Designing a nanobody against a Clostridiaceae aldo/keto reductase

The target, an aldo/keto reductase from Clostridiaceae, has this sequence: MEYVQLGNTGLEVSRLCFGGLVIGPLQVNLPVEKGADVIVRALDLGINFIDTADLYDTYSHIREAIKRTGKKPIVASRCYAYTREGAARSLEKARKELDMDVIDIFGLHEQESRLTLKGHEEALDYFFNAREKGLIKAVGVSTHNIEVVEACTEIPEIDAR

The starting nanobody has this sequence: EVQLVESGGGLVQPGGSLRLSCAASGYTVNFVLAGWYRQAPGKGREFVAAILGPDFAIYADSVKGRFTISRDNSKNTVYLQMNSLRAEDTAVYYCAAVRSLGSSEAYWGQGTQVTVSS

Co-folded model of the target and the binder:
Amino acid sequence: MEYVQLGNTGLEVSRLCFGGLVIGPLQVNLPVEKGADVIVRALDLGINFIDTADLYDTYSHIREAIKRTGKKPIVASRCYAYTREGAARSLEKARKELDMDVIDIFGLHEQESRLTLKGHEEALDYFFNAREKGLIKAVGVSTHNIEVVEACTEIPEIDAR
Amino acid sequence: EVQLVESGGGLVQPGGSLRLSCAASGYTVNFVLAGWYRQAPGKGREFVAAILGPDFAIYADSVKGRFTISRDNSKNTVYLQMNSLRAEDTAVYYCAAVRSLGSSEAYWGQGTQVTVSS
């Protein structure tokens, strides 16, 4: 398994990533124990990078796999919160349900436009603060829109795009 | 467009066997994770078995030891061998598959009926 640096985060991740979406209720919907079986197999093959989101409802699957293996994969998650309070609740949910004191990467899910990103500025600011407090290692923004990618380059505090 | 087509369902006596097949029609793709789910009348759809890659199989506890999932990549087909069938195995059986563990969308078949008469 080959490992690479993840952007400007200082994190070293496997080239292959495990996506939590696949095993969760939005896709094949494996029971927690069976989804964990799949994740454990991926970790045993040298994958150390797990990508998920609050919407995917797979924190329990990931927690179980971590518990069984005792490994510490790099976990990236995200949420749709747009207020500071909503961002706090979403991060705390992730920390509790994953049983992780510090989340490696956390941030905004699928920003559709510059206006959408600006409308989430309170949440984004909360995540920058959370990084300073050591609750997350890196702040991320996910998007399929080139306009949002460009807007993210204008915000140097964002660690992962 | 990829379509999954199940076959091999039917009526069988308790203790009997059936072999289900799931073939991808149209464009040939390699699925990284494929599996079988079932839905009995009035119940939710439940996991039965899945195979990750060529040979890593997982099973629901209720079928472990009786059912075997396998695949033939040369025919782009996934199989479910069902032995020692019981009345509670009566359901519509669905095939599902995913091309990638990343962010791939799942494909689902239309289902095939399995009926185990008591």

Residues are numbered sequentially along each chain, with no antibody numbering scheme. On the target, the site includes a helical face bearing Lys34, Asp37, Val38, Arg41 and Ala42, a loop from Gln27 to Pro31, and a largely hydrophobic stretch from Cys17 to Ile23. The nanobody meets the helical face mainly with CDR2, the loop with its framework and CDR3, and the hydrophobic stretch with CDR3. Every structure and every effect on binding described here is computed, and none has been measured.

Each round makes one mutation in the current lead, the best design up to that point, and is judged against it. The starting nanobody is the first lead.

1. What happens when the binder's Leu52, in CDR2, is changed to Phe? Predicted affinity increases. Leucine rests against the target's Arg41, while phenylalanine keeps that contact and also reaches Val38 and Ala42 on the same helix. The broad ring probably covers these small hydrophobic side chains while still lying along the arginine. This design becomes the current lead.

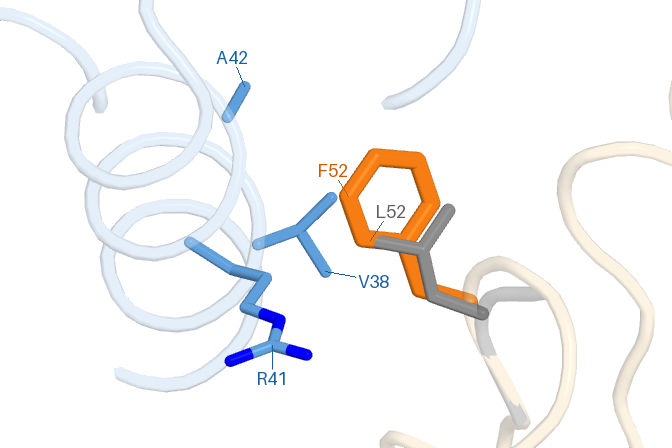
Leu52 to Phe beside the target's Val38, Arg41 and Ala42, with the old side chain in gray, the new one in orange and target residues in blue. These views use one predicted model apiece and draw its polar contacts as dashes; only those that persist from model to model count as bonds in the text.

2. How does the design respond to Ile58 to Trp, also in CDR2? Predicted binding is much weaker. Isoleucine packs against the target's Lys34 and Asp37, but with tryptophan the nanobody has no reliable modelled position on the target. The large double ring may be too bulky for a spot so close to the helix. Ile58 stays.

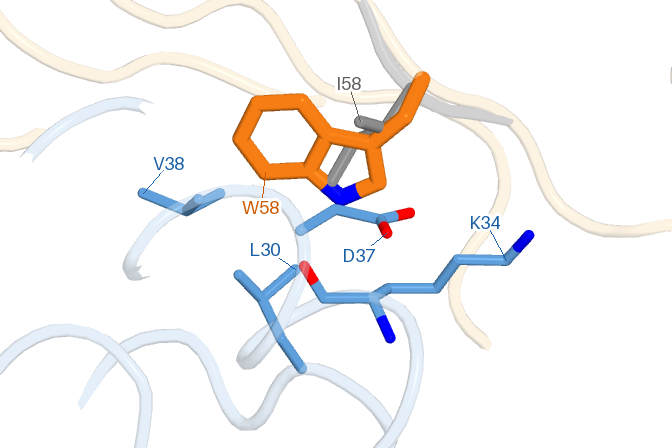
Ile58 to Trp, with the variant overlaid on the earlier design's pose, near the target's Leu30, Lys34, Asp37 and Val38.

3. What does Ser104 to Tyr do in the binder's CDR3? The variant is predicted to bind worse. Serine only brushes the target's Leu21, Val22 and Gln27, whereas tyrosine packs against Leu21 and forms a hydrogen bond to Gln27 through its backbone. These look like gains, so the contacts do not account for the result. The current lead is unchanged.

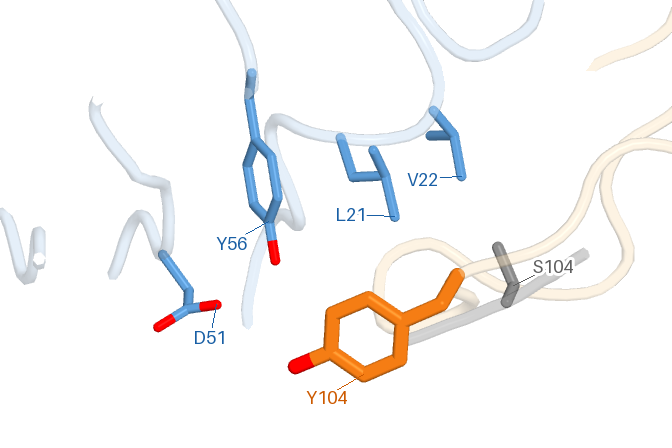
Ser104 to Tyr, shown with the target's Leu21, Val22, Asp51 and Tyr56.

4. What follows from Ala96 to Thr, at the base of CDR3? The predicted effect is strongly negative. Both side chains make only glancing contact with the target's Val28, and the binder's Tyr37 even gains a hydrogen bond to the backbone of the target's Asn29. Neither observation explains the loss, though a branched side chain might crowd the foot of the loop. Ala96 is kept.

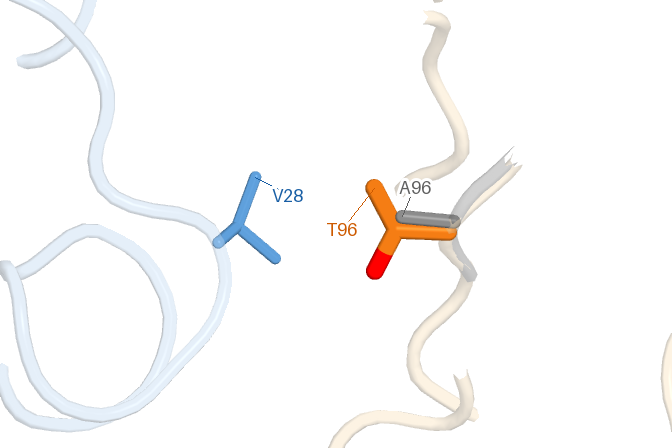
Ala96 to Thr next to the target's Val28.

5. How does Phe56 to Ile, in CDR2, affect the design? Predicted affinity decreases sharply. Phenylalanine lies against the target's Arg41, and the isoleucine variant yields no dependable model of the complex. A flat aromatic face is a good partner for arginine's long chain and flat, charged tip, and a branched aliphatic group is probably a poor substitute. The current lead keeps Phe56.

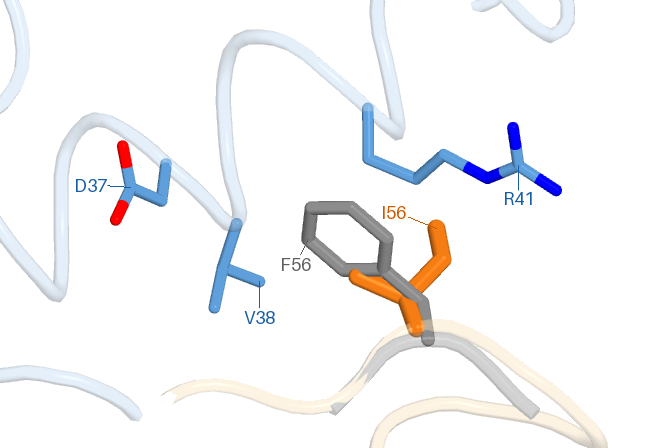
Phe56 to Ile, with the variant placed on the earlier design's pose, beside the target's Asp37, Val38 and Arg41.

6. What is the result of Val98 to Arg in CDR3? The nanobody is predicted to bind far worse. Its valine makes a hydrophobic contact with the target's Val22, and with arginine there the binding arrangement becomes uncertain. A long, charged side chain is likely a poor fit where a compact, nonpolar one sits. The mutation is dropped.

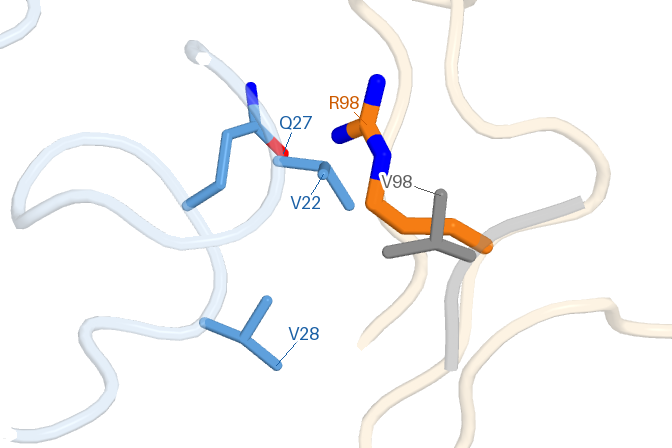
Val98 to Arg among the target's Val22, Gln27 and Val28.

7. What happens with Ala96 to Gln, at the start of CDR3? Predicted binding is far weaker. Alanine just grazes the target's Val28, while the glutamine variant cannot be placed on the target with confidence. Threonine and glutamine differ in shape, but both are larger and more polar than alanine, which suggests that this position needs something small and nonpolar. Ala96 remains.

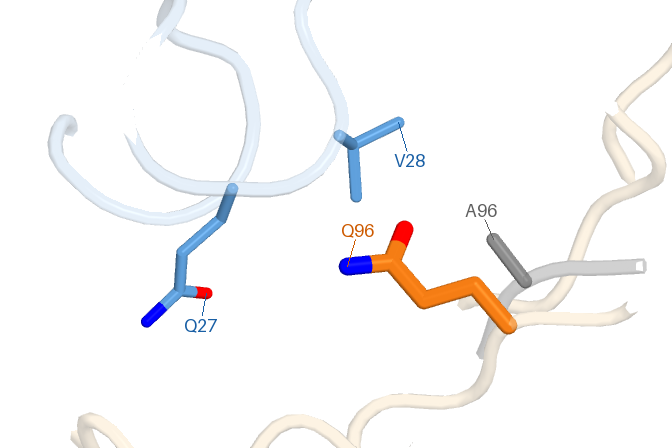
Ala96 to Gln, shown with the target's Gln27 and Val28.

8. How does the binder fare with Leu33 to Tyr in CDR1? Predicted affinity decreases steeply. Leucine lightly touches the target's Ile23, Val28, Leu30 and Val38. Tyrosine packs against Val28, but the contacts of CDR2 change as well. The binder's Phe52 leaves Arg41 and Ala42 and picks up Leu30, its Phe56 gains Val38, and its Ile58 loses Asp37. The larger ring seems to win a local contact at the cost of shifting CDR2 on the target's helix. Leu33 stays.

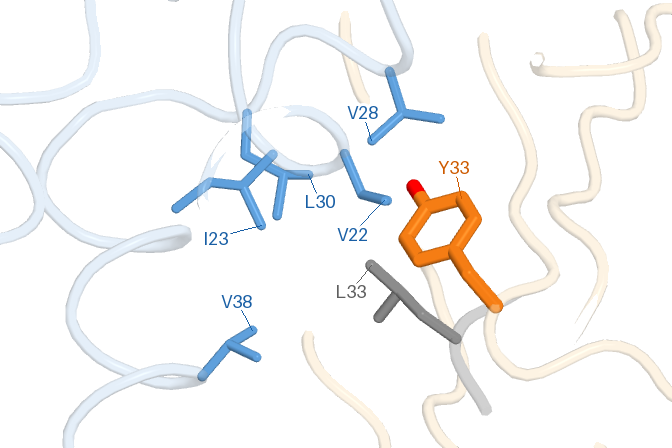
Leu33 to Tyr amid the target's Val22, Ile23, Val28, Leu30 and Val38.

9. What does Leu101 to Tyr do near the tip of CDR3? The predicted effect is negative. Leucine packs against the target's Phe18, and its backbone forms a hydrogen bond with the backbone of Gly19. Tyrosine holds no consistent contact with the target. Since the backbone bond goes too, the fit of the leucine side chain probably helps hold this part of the loop in place. The current lead carries on unchanged.

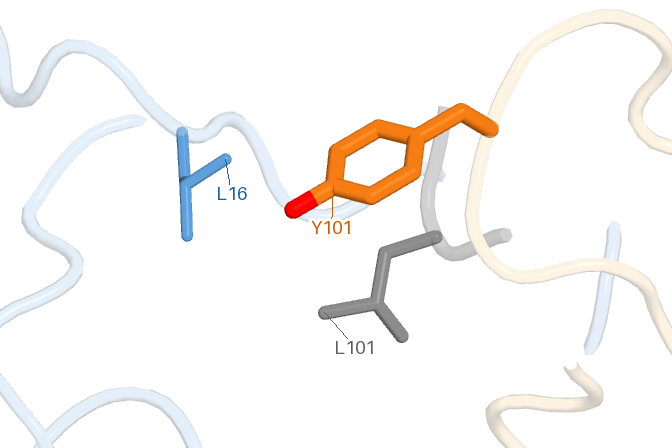
Leu101 to Tyr, with the earlier binder overlaid on the new pose, shown with the target's Leu16.

10. What follows from Ser104 to Arg in CDR3? Predicted binding is stronger. In place of serine's faint contacts with the target's Leu21, Val22 and Gln27, arginine makes a backbone hydrogen bond to Gln27. Tyrosine makes that bond too and is predicted to bind worse, so the bond alone cannot be the reason. Arginine's flexibility or positive charge may suit the surroundings better, but the contacts do not settle this. The design with Phe52 and Arg104 becomes the current lead.

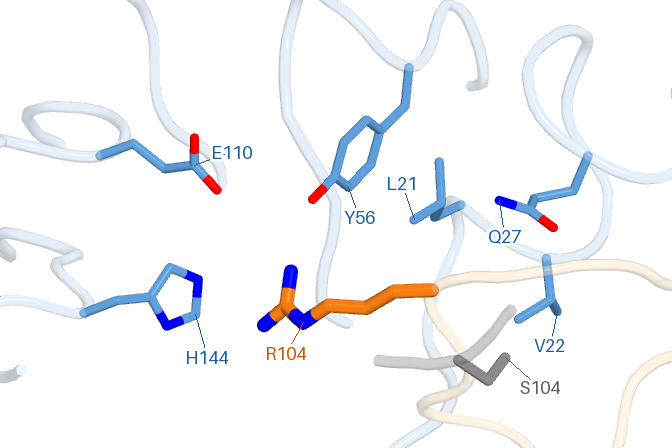
Ser104 to Arg, shown with the target's Leu21, Val22, Gln27, Tyr56, Glu110 and His144.

11. How does the design respond to Phe52 to Ile in CDR2? It is predicted to bind much worse. Phenylalanine spans the target's Val38, Arg41 and Ala42, but isoleucine reaches only Val38. Leucine, which reaches only Arg41, also trails phenylalanine in predicted binding. Hydrophobicity alone therefore seems insufficient, and the ring's breadth is the likely advantage. Phe52 is retained.

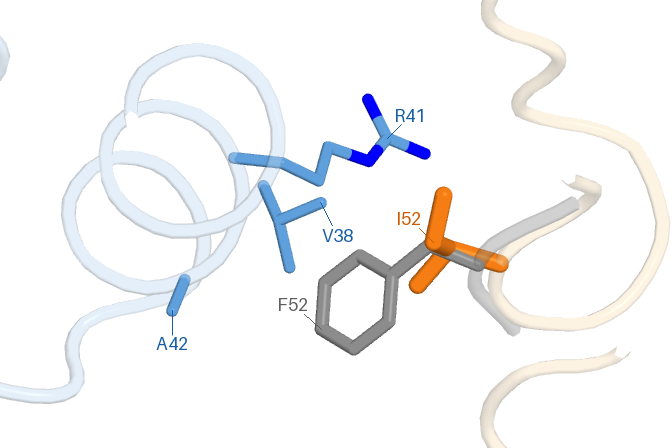
Phe52 to Ile beside the target's Val38, Arg41 and Ala42.

12. What is the effect of Ser103 to Val in CDR3? There is a large decrease in predicted affinity. Serine skims the target's Leu21 and Val22, and valine skims only Val22, a difference too small to explain the result. One possibility is that valine, which branches close to the backbone, disfavors the shape the loop needs. Ser103 stays.

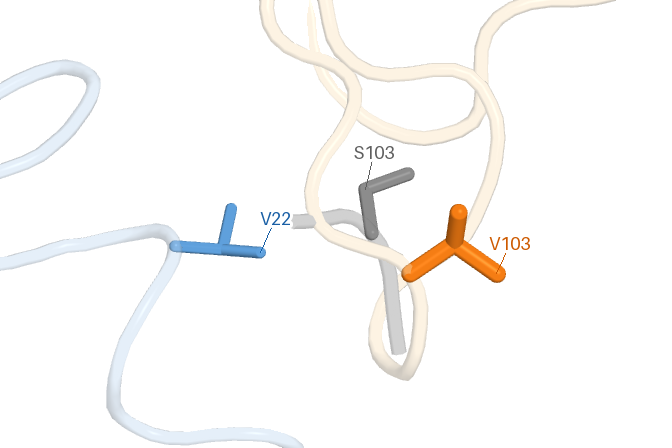
Ser103 to Val next to the target's Val22.

13. What happens when Leu33, in CDR1, is changed to Ala? The predicted effect is strongly negative. Leucine sits loosely among the target's Ile23, Val28, Leu30 and Val38, and the alanine variant has no trustworthy modelled pose. Alanine may leave a gap in this hydrophobic patch, where tyrosine seems to overfill it. Even a residue with only light contacts can apparently need to be a particular size. The current lead keeps Leu33.

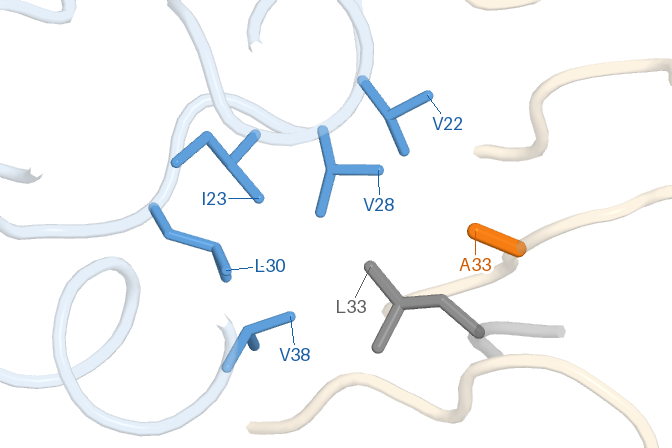
Leu33 to Ala amid the target's Val22, Ile23, Val28, Leu30 and Val38.

14. How does Asp55 to Gly, in CDR2, affect the binder? Predicted binding is weaker. Aspartate makes marginal contact with the target's Arg41, and glycine has no lasting contact with the target. The mutation may remove a loose attraction between opposite charges, or it may make the loop too flexible. Asp55 is kept.

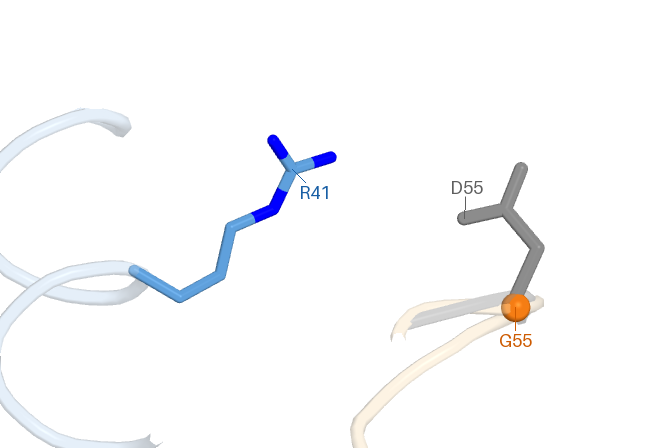
Asp55 to Gly near the target's Arg41.

15. What is the result of Phe56 to Tyr in CDR2? Predicted affinity is about the same. In the current lead, phenylalanine packs against the target's Asp37 and Arg41, while tyrosine keeps only the Arg41 contact. Set beside the isoleucine result, this suggests that an aromatic ring against Arg41 is what matters, and that the added hydroxyl makes little net difference. The current lead stays as it is.

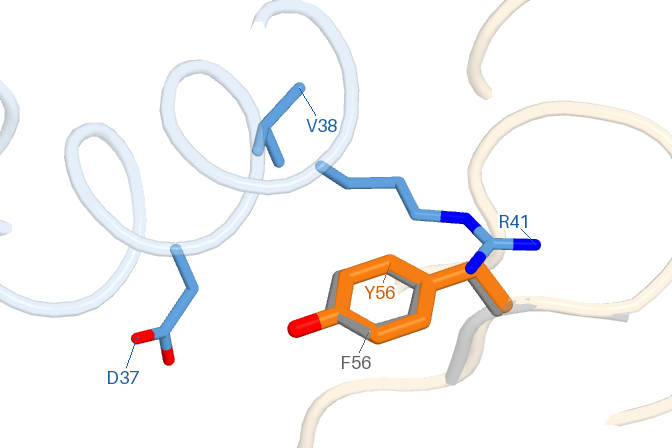
Phe56 to Tyr beside the target's Asp37, Val38 and Arg41.

The best design overall carries Leu52 to Phe and Ser104 to Arg. It is predicted to bind far better than the starting nanobody, and its modelled interface is moderately confident.

Its sequence is: EVQLVESGGGLVQPGGSLRLSCAASGYTVNFVLAGWYRQAPGKGREFVAAIFGPDFAIYADSVKGRFTISRDNSKNTVYLQMNSLRAEDTAVYYCAAVRSLGSREAYWGQGTQVTVSS

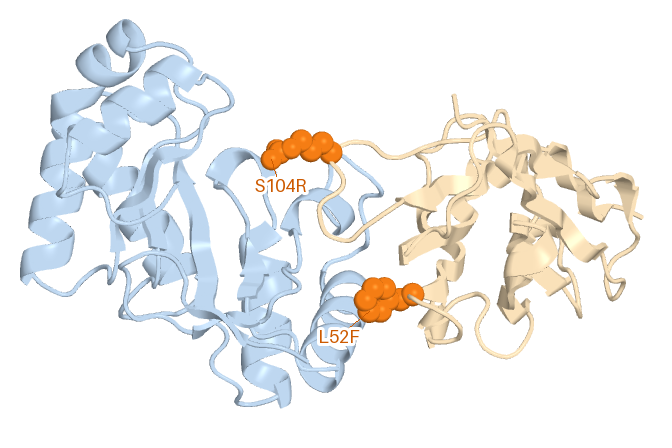
The whole final complex, with the target in pale blue, the binder in pale orange and the side chains that differ from the start as orange spheres.

Against the target's helical face, the predictions favor aromatic rings in CDR2: Phe at binder position 52 to cover Val38, Arg41 and Ala42, and Phe or Tyr at 56 to lie against Arg41. Nearby, they prefer Ile to Trp at binder position 58, and Asp to Gly at 55. On the target's hydrophobic surfaces they favor nonpolar side chains of matching size, namely the binder's Leu33 near Val28, Val98 against Val22, and Leu101 against Phe18. Elsewhere in CDR3 they favor the small Ala96 and Ser103, and Arg over Ser or Tyr at 104.

The rest of the modelled interface rests on binder residues that are never mutated here, so their preferences are untested. Tyr37 and Ala106 both pack and hydrogen bond with the target's loop, at Val28 and Gln27 respectively. Phe47 lies against the target's Leu30, Pro31 and Lys34, and that lysine also forms a salt bridge with the binder's Asp61 and a hydrogen bond with the backbone of its Tyr59.

The predictions argue against replacing the binder's rings at 52 and 56 with aliphatic side chains, putting bulky rings at 33, 58 or 101, shrinking 33, enlarging 96 or 103, and placing a long, charged residue at 98. They also caution against judging a mutation by a new contact alone, since several variants gain one and are still predicted to bind worse.